# Side-chain replacements in a nanobody designed against MOB kinase activator 2

The starting design was a 114-residue nanobody (VHH), modelled with all three of its CDR loops against a patch of helices and loops on MOB kinase activator 2 (isoform X1).

Target sequence: MVALTVLPPGVDQAEWLASNTVAFFKHINLFSSALSEFCTPSTCPTACGPGDTVYVWTDDHGRKLKCSAPLYFDYAMSYIQELLTDEEVFPTKAGKKQLFMLNSCPSTCPNFKPVSFINFFPGSVFPTGFVFLVQKVFLLFFRTLAHIYCSHYRETLALGLHPHLNTLFAHLTLFCQQHSLLDPEDTEPMQDLITALGQQA

Starting nanobody: DVQLQESGGGLVQAGGSLRLSCAASRSLRGFVSVGWWRQAPGKEREFVARIIGGVVTSLADSVKGRFTISIDSAENTLALQMNRLKPEDTAVYYCFAKRGREYWGQGTQVTVSS

Structure prediction before any mutation:
Amino acid sequence: MVALTVLPPGVDQAEWLASNTVAFFKHINLFSSALSEFCTPSTCPTACGPGDTVYVWTDDHGRKLKCSAPLYFDYAMSYIQELLTDEEVFPTKAGKKQLFMLNSCPSTCPNFKPVSFINFFPGSVFPTGFVFLVQKVFLLFFRTLAHIYCSHYRETLALGLHPHLNTLFAHLTLFCQQHSLLDPEDTEPMQDLITALGQQA
Amino acid sequence: DVQLQESGGGLVQAGGSLRLSCAASRSLRGFVSVGWWRQAPGKEREFVARIIGGVVTSLADSVKGRFTISIDSAENTLALQMNRLKPEDTAVYYCFAKRGREYWGQGTQVTVSS
Repeated sequence: MVALTVLPPGVDQAEWLASNTVAFFKHINLFSSALSEFCTPSTCPTACGPGDTVYVWTDDHGRKLKCSAPLYFDYAMSYIQELLTDEEVFPTKAGKKQLFMLNSCPSTCPNFKPVSFINFFPGSVFPTGFVFLVQKVFLLFFRTLAHIYCSHYRETLALGLHPHLNTLFAHLTLFCQQHSLLDPEDTEPMQDLITALGQQA
Repeated sequence: DVQLQESGGGLVQAGGSLRLSCAASRSLRGFVSVGWWRQAPGKEREFVARIIGGVVTSLADSVKGRFTISIDSAENTLALQMNRLKPEDTAVYYCFAKRGREYWGQGTQVTVSS
């Protein structure tokens, strides 16, 4: 697990972050879609996290009022997708097509292969402030998985998806720790689980 | 749904400065991208500057080093500081905000005299 998160020798940090951001987006999107039928405005009228935390999103109207979990995470994933498709933030010129064309869904496999994350953006120039933007994105990734643990773990177990969820969450949290992408305040409510999963890896 | 109102345009001599402001009817935090475009007479609208995700700034090559884009601490006001203005900067300046759809202000005239 640690080898999957550590910046490989000779690889630019921004390229490493960009490649992993795309991969986590694909994996989290795929995993959450498998549970989407259980996350409805009636079952999740608020976007809850651990410890009765309520995640708040500013909608298109600037309001922070009741946002159901499916609406919150739809806003979050749409926001991230728009960022990932912005050529000034995530440039595609330097090699993204090469990896994408070799495998139509390289990051949708159940196994997280580290080779698929290297060289997504070789030679690309990333804007000033790119790391802060990545931090905002990874907070949303964390919140997505935290909500699934808090509100949909029973369905995850029933579908036999819990090993995949645990592996994905352990990978995400270790990657964030390795690259300082999340504040301890945001991860503290899940820290016992993070620690337990790290011991099993 | 979103209303954007520009202010701060006017007439200025070459080498001078202007500060444009864009007041938004909703929080700018809700948009993926906010920024400024301009249109000179007889030309197509062109990109000037934007802030992506509230933290990444992007400026057109023609204005780098002269223009600075920022969001006010209240985050409902977008600003464009324009220094060392040239006659070529003469245009109507439009505020925009993007979240899936693009929203545009009505524009403010900036005229730089030689």

Nothing was measured in the lab; every structure and outcome was computed. Numbering is sequential along each chain and follows no antibody scheme.

In CDR1, Val32 rested against the target's helical Tyr79, Glu82 and Leu83. In CDR2, Arg50 formed salt bridges with target Asp86 and Glu88, Ser58 hydrogen-bonded to Glu88, and the Gly53 backbone bonded to Lys136. The nanobody's Ile52, Val55 and Val56 covered a largely nonpolar target surface of Val89, Pro127, Gly129, Phe132 and Leu133. From CDR3, Arg99 reached target Tyr75 and Tyr79, and the Gly100 backbone bonded to Glu82.

Each variant was compared with its parent, the best design up to that point.

## p.Phe31Lys

Replacing Phe31 in CDR1 with lysine gave a predicted gain. Both side chains only grazed target Tyr79, so these contacts did not explain the result. The variant became the parent.

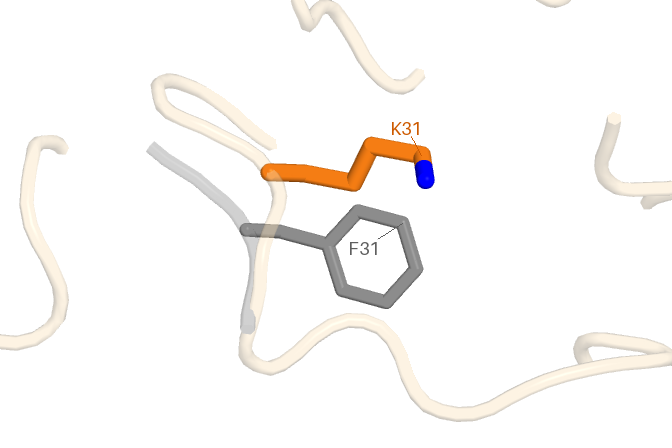
Close-up of p.Phe31Lys, with the old side chain gray and the new one orange; target residues, blue in other close-ups, are too distant to be drawn. Throughout, dashed lines are the polar contacts of just the one model drawn; the text counts only contacts that most of the models share.

## p.Arg99Phe

With p.Arg99Phe in CDR3, the nanobody was predicted to bind far more weakly. In the parent, Arg99 hydrogen-bonded to target Ser78 and the Tyr75 backbone, lay against Tyr79 and formed a salt bridge with Glu82. Phenylalanine cannot supply those polar bonds, which this parent may have depended on. The variant had no reliable pose and was dropped.

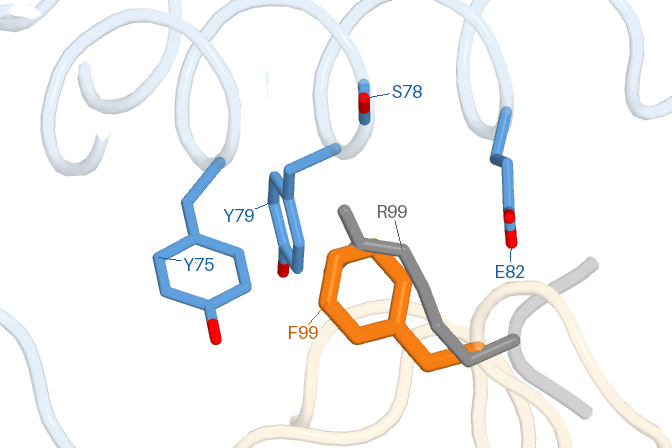
The p.Arg99Phe replacement beside target Tyr75, Ser78, Tyr79 and Glu82.

## p.Val32Ile

The CDR1 replacement p.Val32Ile brought a large predicted loss. Valine had fitted against target Tyr79, Glu82 and Leu83, whereas the isoleucine variant could not be placed with confidence. Isoleucine is only a methylene group larger, which suggested little spare room against this helix. Val32 stayed.

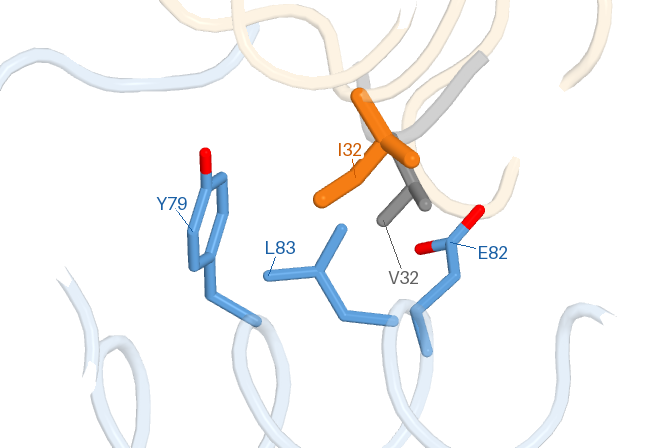
Target Tyr79, Glu82 and Leu83 around p.Val32Ile.

## p.Arg29Ile

Isoleucine in place of CDR1's Arg29 was predicted to diminish binding. Arginine had leaned on Thr58 in a target loop, and the variant's pose was uncertain. A branched, nonpolar side chain may have suited this polar loop poorly. The parent was kept.

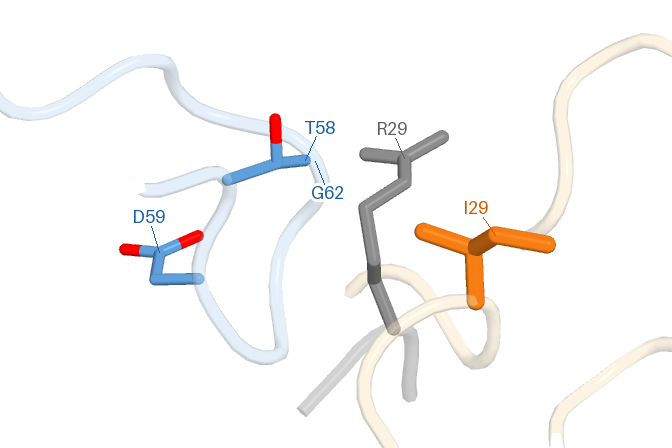
The p.Arg29Ile site with target Thr58, Asp59 and Gly62.

## p.Arg99Tyr

The p.Arg99Tyr variant was expected to be a much weaker binder and was set aside. No dependable pose showed what replaced arginine's contacts with target Tyr75, Ser78, Tyr79 and Glu82. Tyrosine offers a hydroxyl but no positive charge, and that apparently did not suffice in this parent.

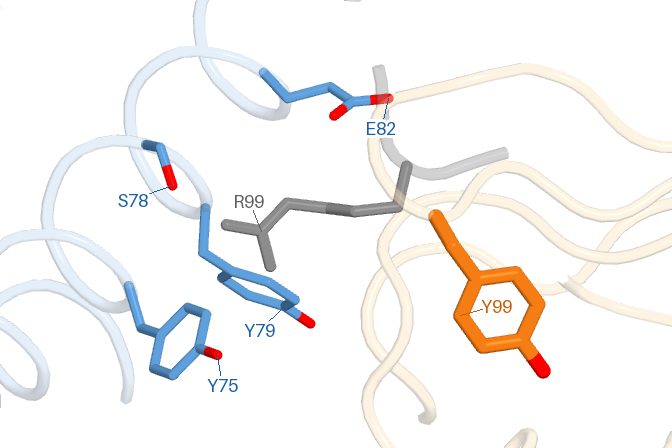
The p.Arg99Tyr variant laid onto the parent's pose, with target Tyr75, Ser78, Tyr79 and Glu82.

## p.Arg99Phe and p.Gly100Asn

Together, p.Arg99Phe and p.Gly100Asn produced a large predicted loss. Both original residues had engaged target Glu82, arginine through its charge and glycine through its backbone, and the variant had no trustworthy placement. Since p.Arg99Phe alone had already cost heavily, the effect of asparagine could not be separated. Neither was retained.

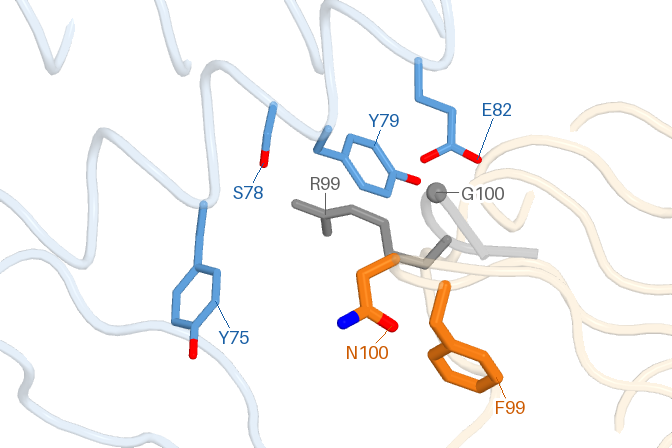
The p.Arg99Phe and p.Gly100Asn pair overlaid on the parent's pose, near target Tyr75, Ser78, Tyr79 and Glu82.

## p.Arg99Met

A nanobody carrying p.Arg99Met was predicted to bind more weakly, though the loss was smaller than with either ring. Its pose was unresolved. Methionine keeps much of arginine's reach and flexibility, perhaps softening the loss, but cannot reproduce the polar bonds to target Tyr75, Ser78 and Glu82. The parent was unchanged.

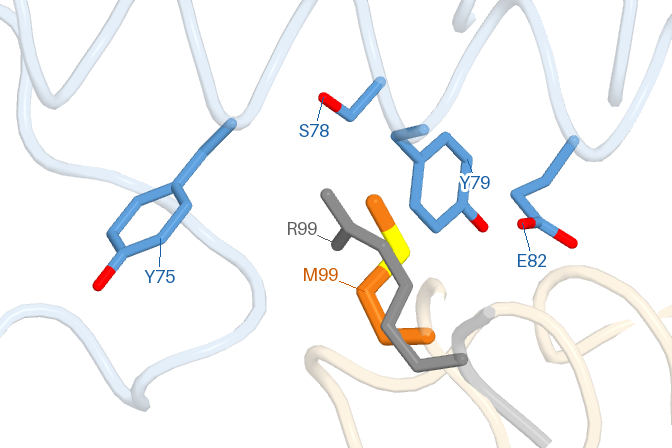
Close-up of p.Arg99Met among target Tyr75, Ser78, Tyr79 and Glu82.

## p.Ser58Tyr

In CDR2, p.Ser58Tyr led to a predicted loss. Serine had hydrogen-bonded to target Glu88, and the variant lacked a convincing pose. Tyrosine carries its hydroxyl at the end of a bulky ring, probably too far out to make the same bond. Ser58 was kept.

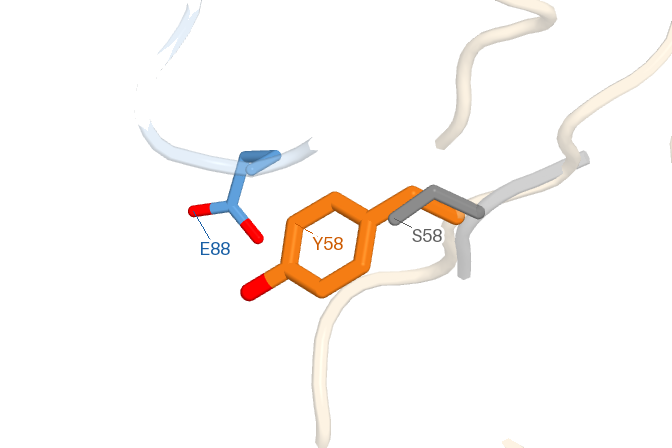
The p.Ser58Tyr replacement next to target Glu88.

## p.Arg29Gln

The p.Arg29Gln replacement was predicted to boost binding. Glutamine only brushed target Thr58, where arginine had made fuller contact, so added packing was not the explanation. Set beside the isoleucine result, this hinted that a neutral, polar side chain suited the position. Gln29 joined Lys31 in the new parent.

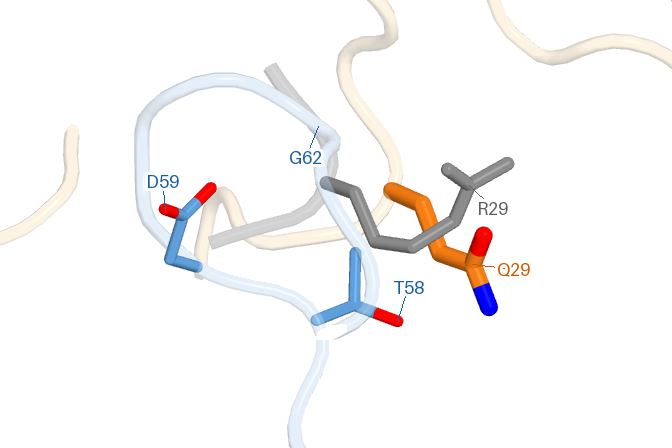
Target Thr58, Asp59 and Gly62 near p.Arg29Gln.

## p.Arg99Phe in the Gln29 parent

Introduced into this parent, p.Arg99Phe was predicted to diminish binding sharply. Arginine's bonds to target Tyr75, Ser78 and Glu82 were given up, and no reliable pose emerged. Gln29 had not made the ring acceptable in this setting, and the variant was discarded.

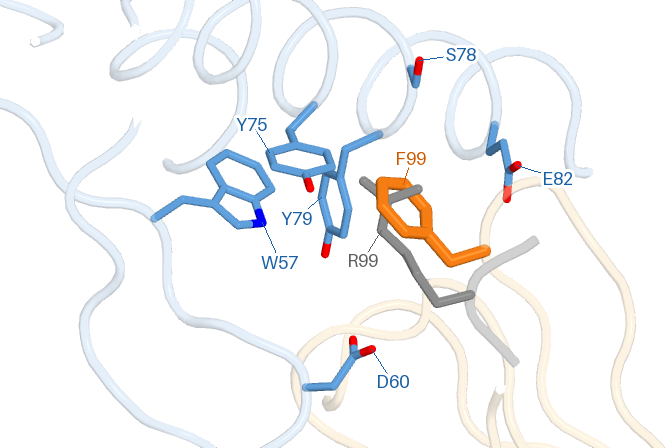
The p.Arg99Phe site with target Trp57, Asp60, Tyr75, Ser78, Tyr79 and Glu82.

## p.Gly53Pro

A large predicted loss followed p.Gly53Pro in CDR2. The glycine backbone had hydrogen-bonded to target Lys136, while the variant's placement was uncertain. Proline restricts the backbone and adds bulk, either of which could have disturbed that close approach. Gly53 remained.

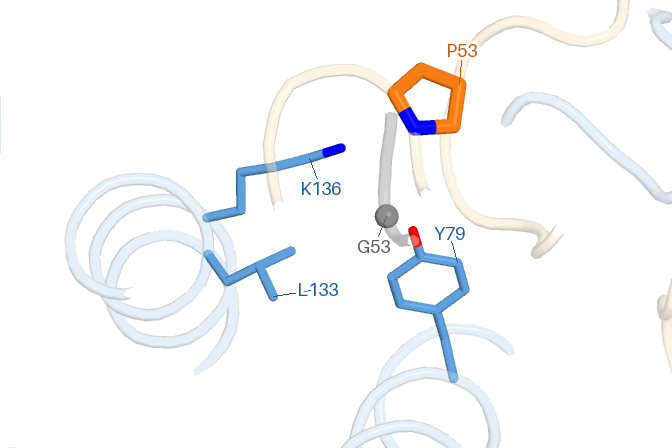
The p.Gly53Pro variant superimposed on the parent's pose, with target Tyr79, Leu133 and Lys136.

## p.Arg26Asn

With p.Arg26Asn in CDR1, the design was expected to be a weaker binder. Arginine had rested on target His61. Asparagine touched both Asp60 and His61 and hydrogen-bonded to the latter, while the nanobody's Ser27 gained contact with His61 and a backbone-to-backbone bond with Asp60. These richer contacts left the loss unexplained, and the replacement was not kept.

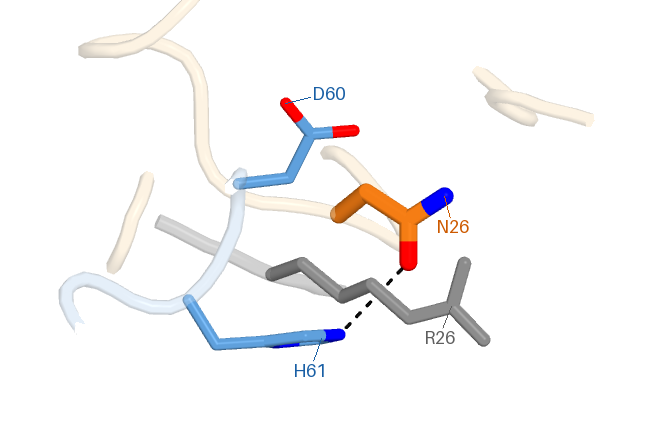
Close-up of p.Arg26Asn beside target Asp60 and His61.

## p.Lys31Phe and p.Arg99Phe

The variant combining p.Lys31Phe with p.Arg99Phe was predicted to bind more tightly and became the parent. Lys31 had by then been hydrogen-bonding to the backbone of target Asp60, whereas the restored Phe31 just skimmed Tyr79. Phe99 traded arginine's polar bonds for packing against target Ser78 and Tyr79.

This design differed only at position 31 from the Gln29, Lys31, Phe99 variant, which had shown a large predicted loss. The effect of Phe99 therefore depended on residue 31. The two phenylalanines may have formed a compatible nonpolar setting around target Tyr79, though Phe31's light contact did not establish this.

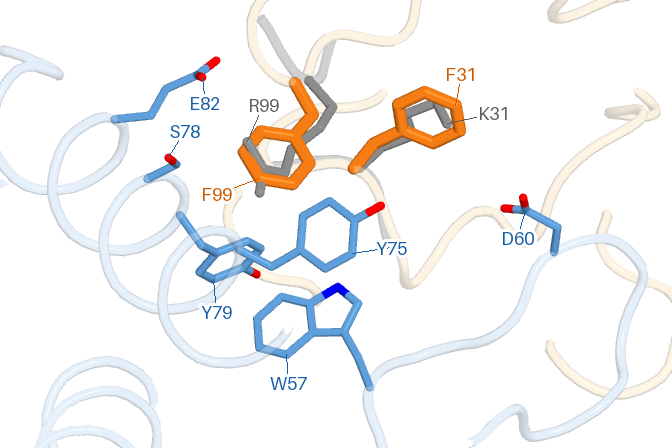
The p.Lys31Phe and p.Arg99Phe replacements with target Trp57, Asp60, Tyr75, Ser78, Tyr79 and Glu82.

## p.Gly54Pro

Proline in place of CDR2's Gly54 was predicted to diminish binding greatly. Glycine had made no consistent contact with the target, and the variant could not be positioned reliably. The effect may have been indirect, with proline distorting the loop that presented Gly53, Val55 and Val56. The parent stood.

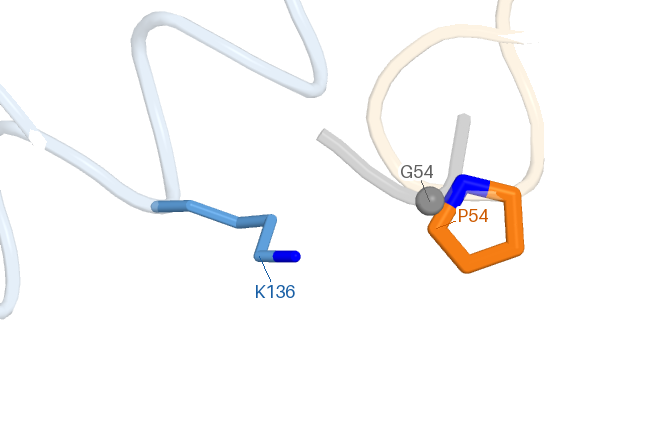
The p.Gly54Pro site near target Lys136.

## p.Val56Leu

Predicted binding was essentially unchanged by p.Val56Leu in CDR2. Leucine kept valine's contacts with target Pro127, Gly129 and Leu133 and also reached Val89. This surface seemed to accommodate the larger side chain without rewarding it, and Val56 was retained.

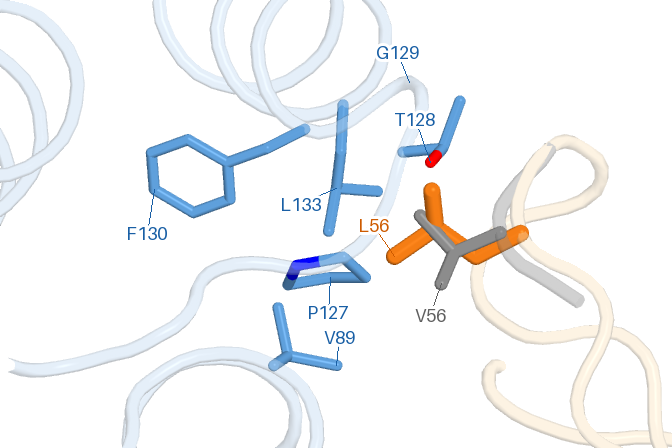
Target Val89, Pro127, Thr128, Gly129, Phe130 and Leu133 around p.Val56Leu.

## p.Gly53Arg

The p.Gly53Arg variant was expected to be a far weaker binder and was not carried forward. Without a dependable pose, the fate of the backbone bond to target Lys136 was unknown. Flexible arginine and rigid proline both fared poorly here, suggesting a need for glycine's small size or its unusual backbone angles.

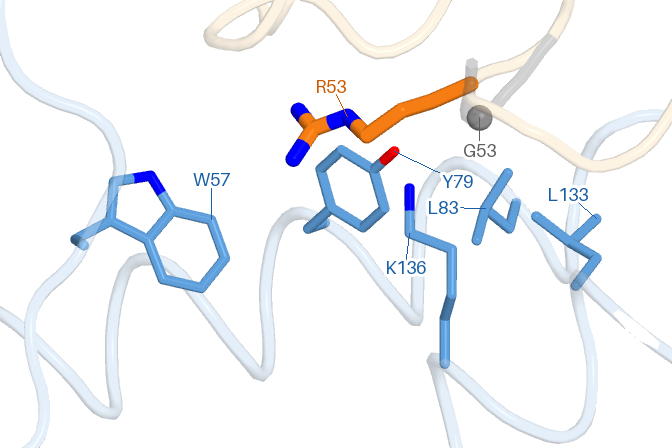
The p.Gly53Arg variant laid onto the parent's pose, with target Trp57, Tyr79, Leu83, Leu133 and Lys136.

## The resulting design

The best design came from combining p.Lys31Phe with p.Arg99Phe in the Gln29 parent.

Final nanobody: DVQLQESGGGLVQAGGSLRLSCAASRSLQGFVSVGWWRQAPGKEREFVARIIGGVVTSLADSVKGRFTISIDSAENTLALQMNRLKPEDTAVYYCFAKFGREYWGQGTQVTVSS

With position 31 restored, it differed from the start only by p.Arg29Gln and p.Arg99Phe, yet was predicted to bind far more tightly. Its interface, modelled with moderate confidence, kept most of the starting contacts and included a salt bridge from the nanobody's Lys98 to target Glu82.

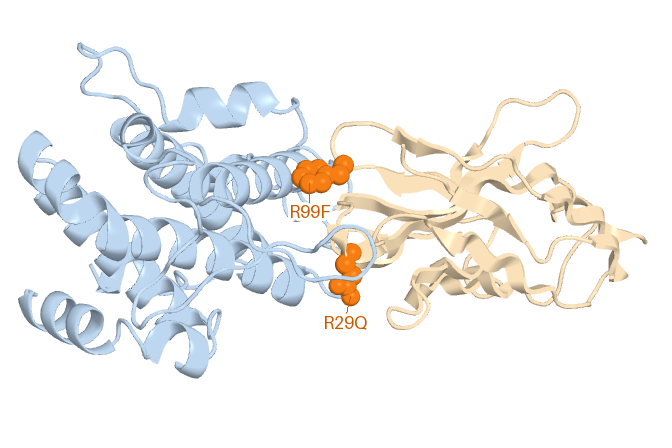
The whole final complex, with the target pale blue, the nanobody pale orange, and the side chains from p.Arg29Gln and p.Arg99Phe as orange spheres.

## What the predictions favored

Against the target helix bearing Tyr79 and Glu82, the predictions favored a compact valine at nanobody position 32 and phenylalanine at 99, provided that 31 was also phenylalanine. With Lys31, arginine was the best residue tried at 99, so these positions are best chosen together. Elsewhere in CDR1, neutral, polar glutamine was preferred at 29, and arginine over asparagine at 26.

In CDR2, they favored glycines at 53 and 54, a small hydrogen-bonding serine at 58 facing target Glu88, and either valine or leucine at 56. The salt bridges of Arg50 and Lys98, the packing of Ile52 and Val55, and the Gly100 backbone bond also supported the modelled interface, but none was tested alone.

The replacements to avoid, by these predictions, were added bulk at 32, 53 or 58, proline at 53 or 54, isoleucine at 29, and an aromatic residue or methionine at 99 alongside Lys31.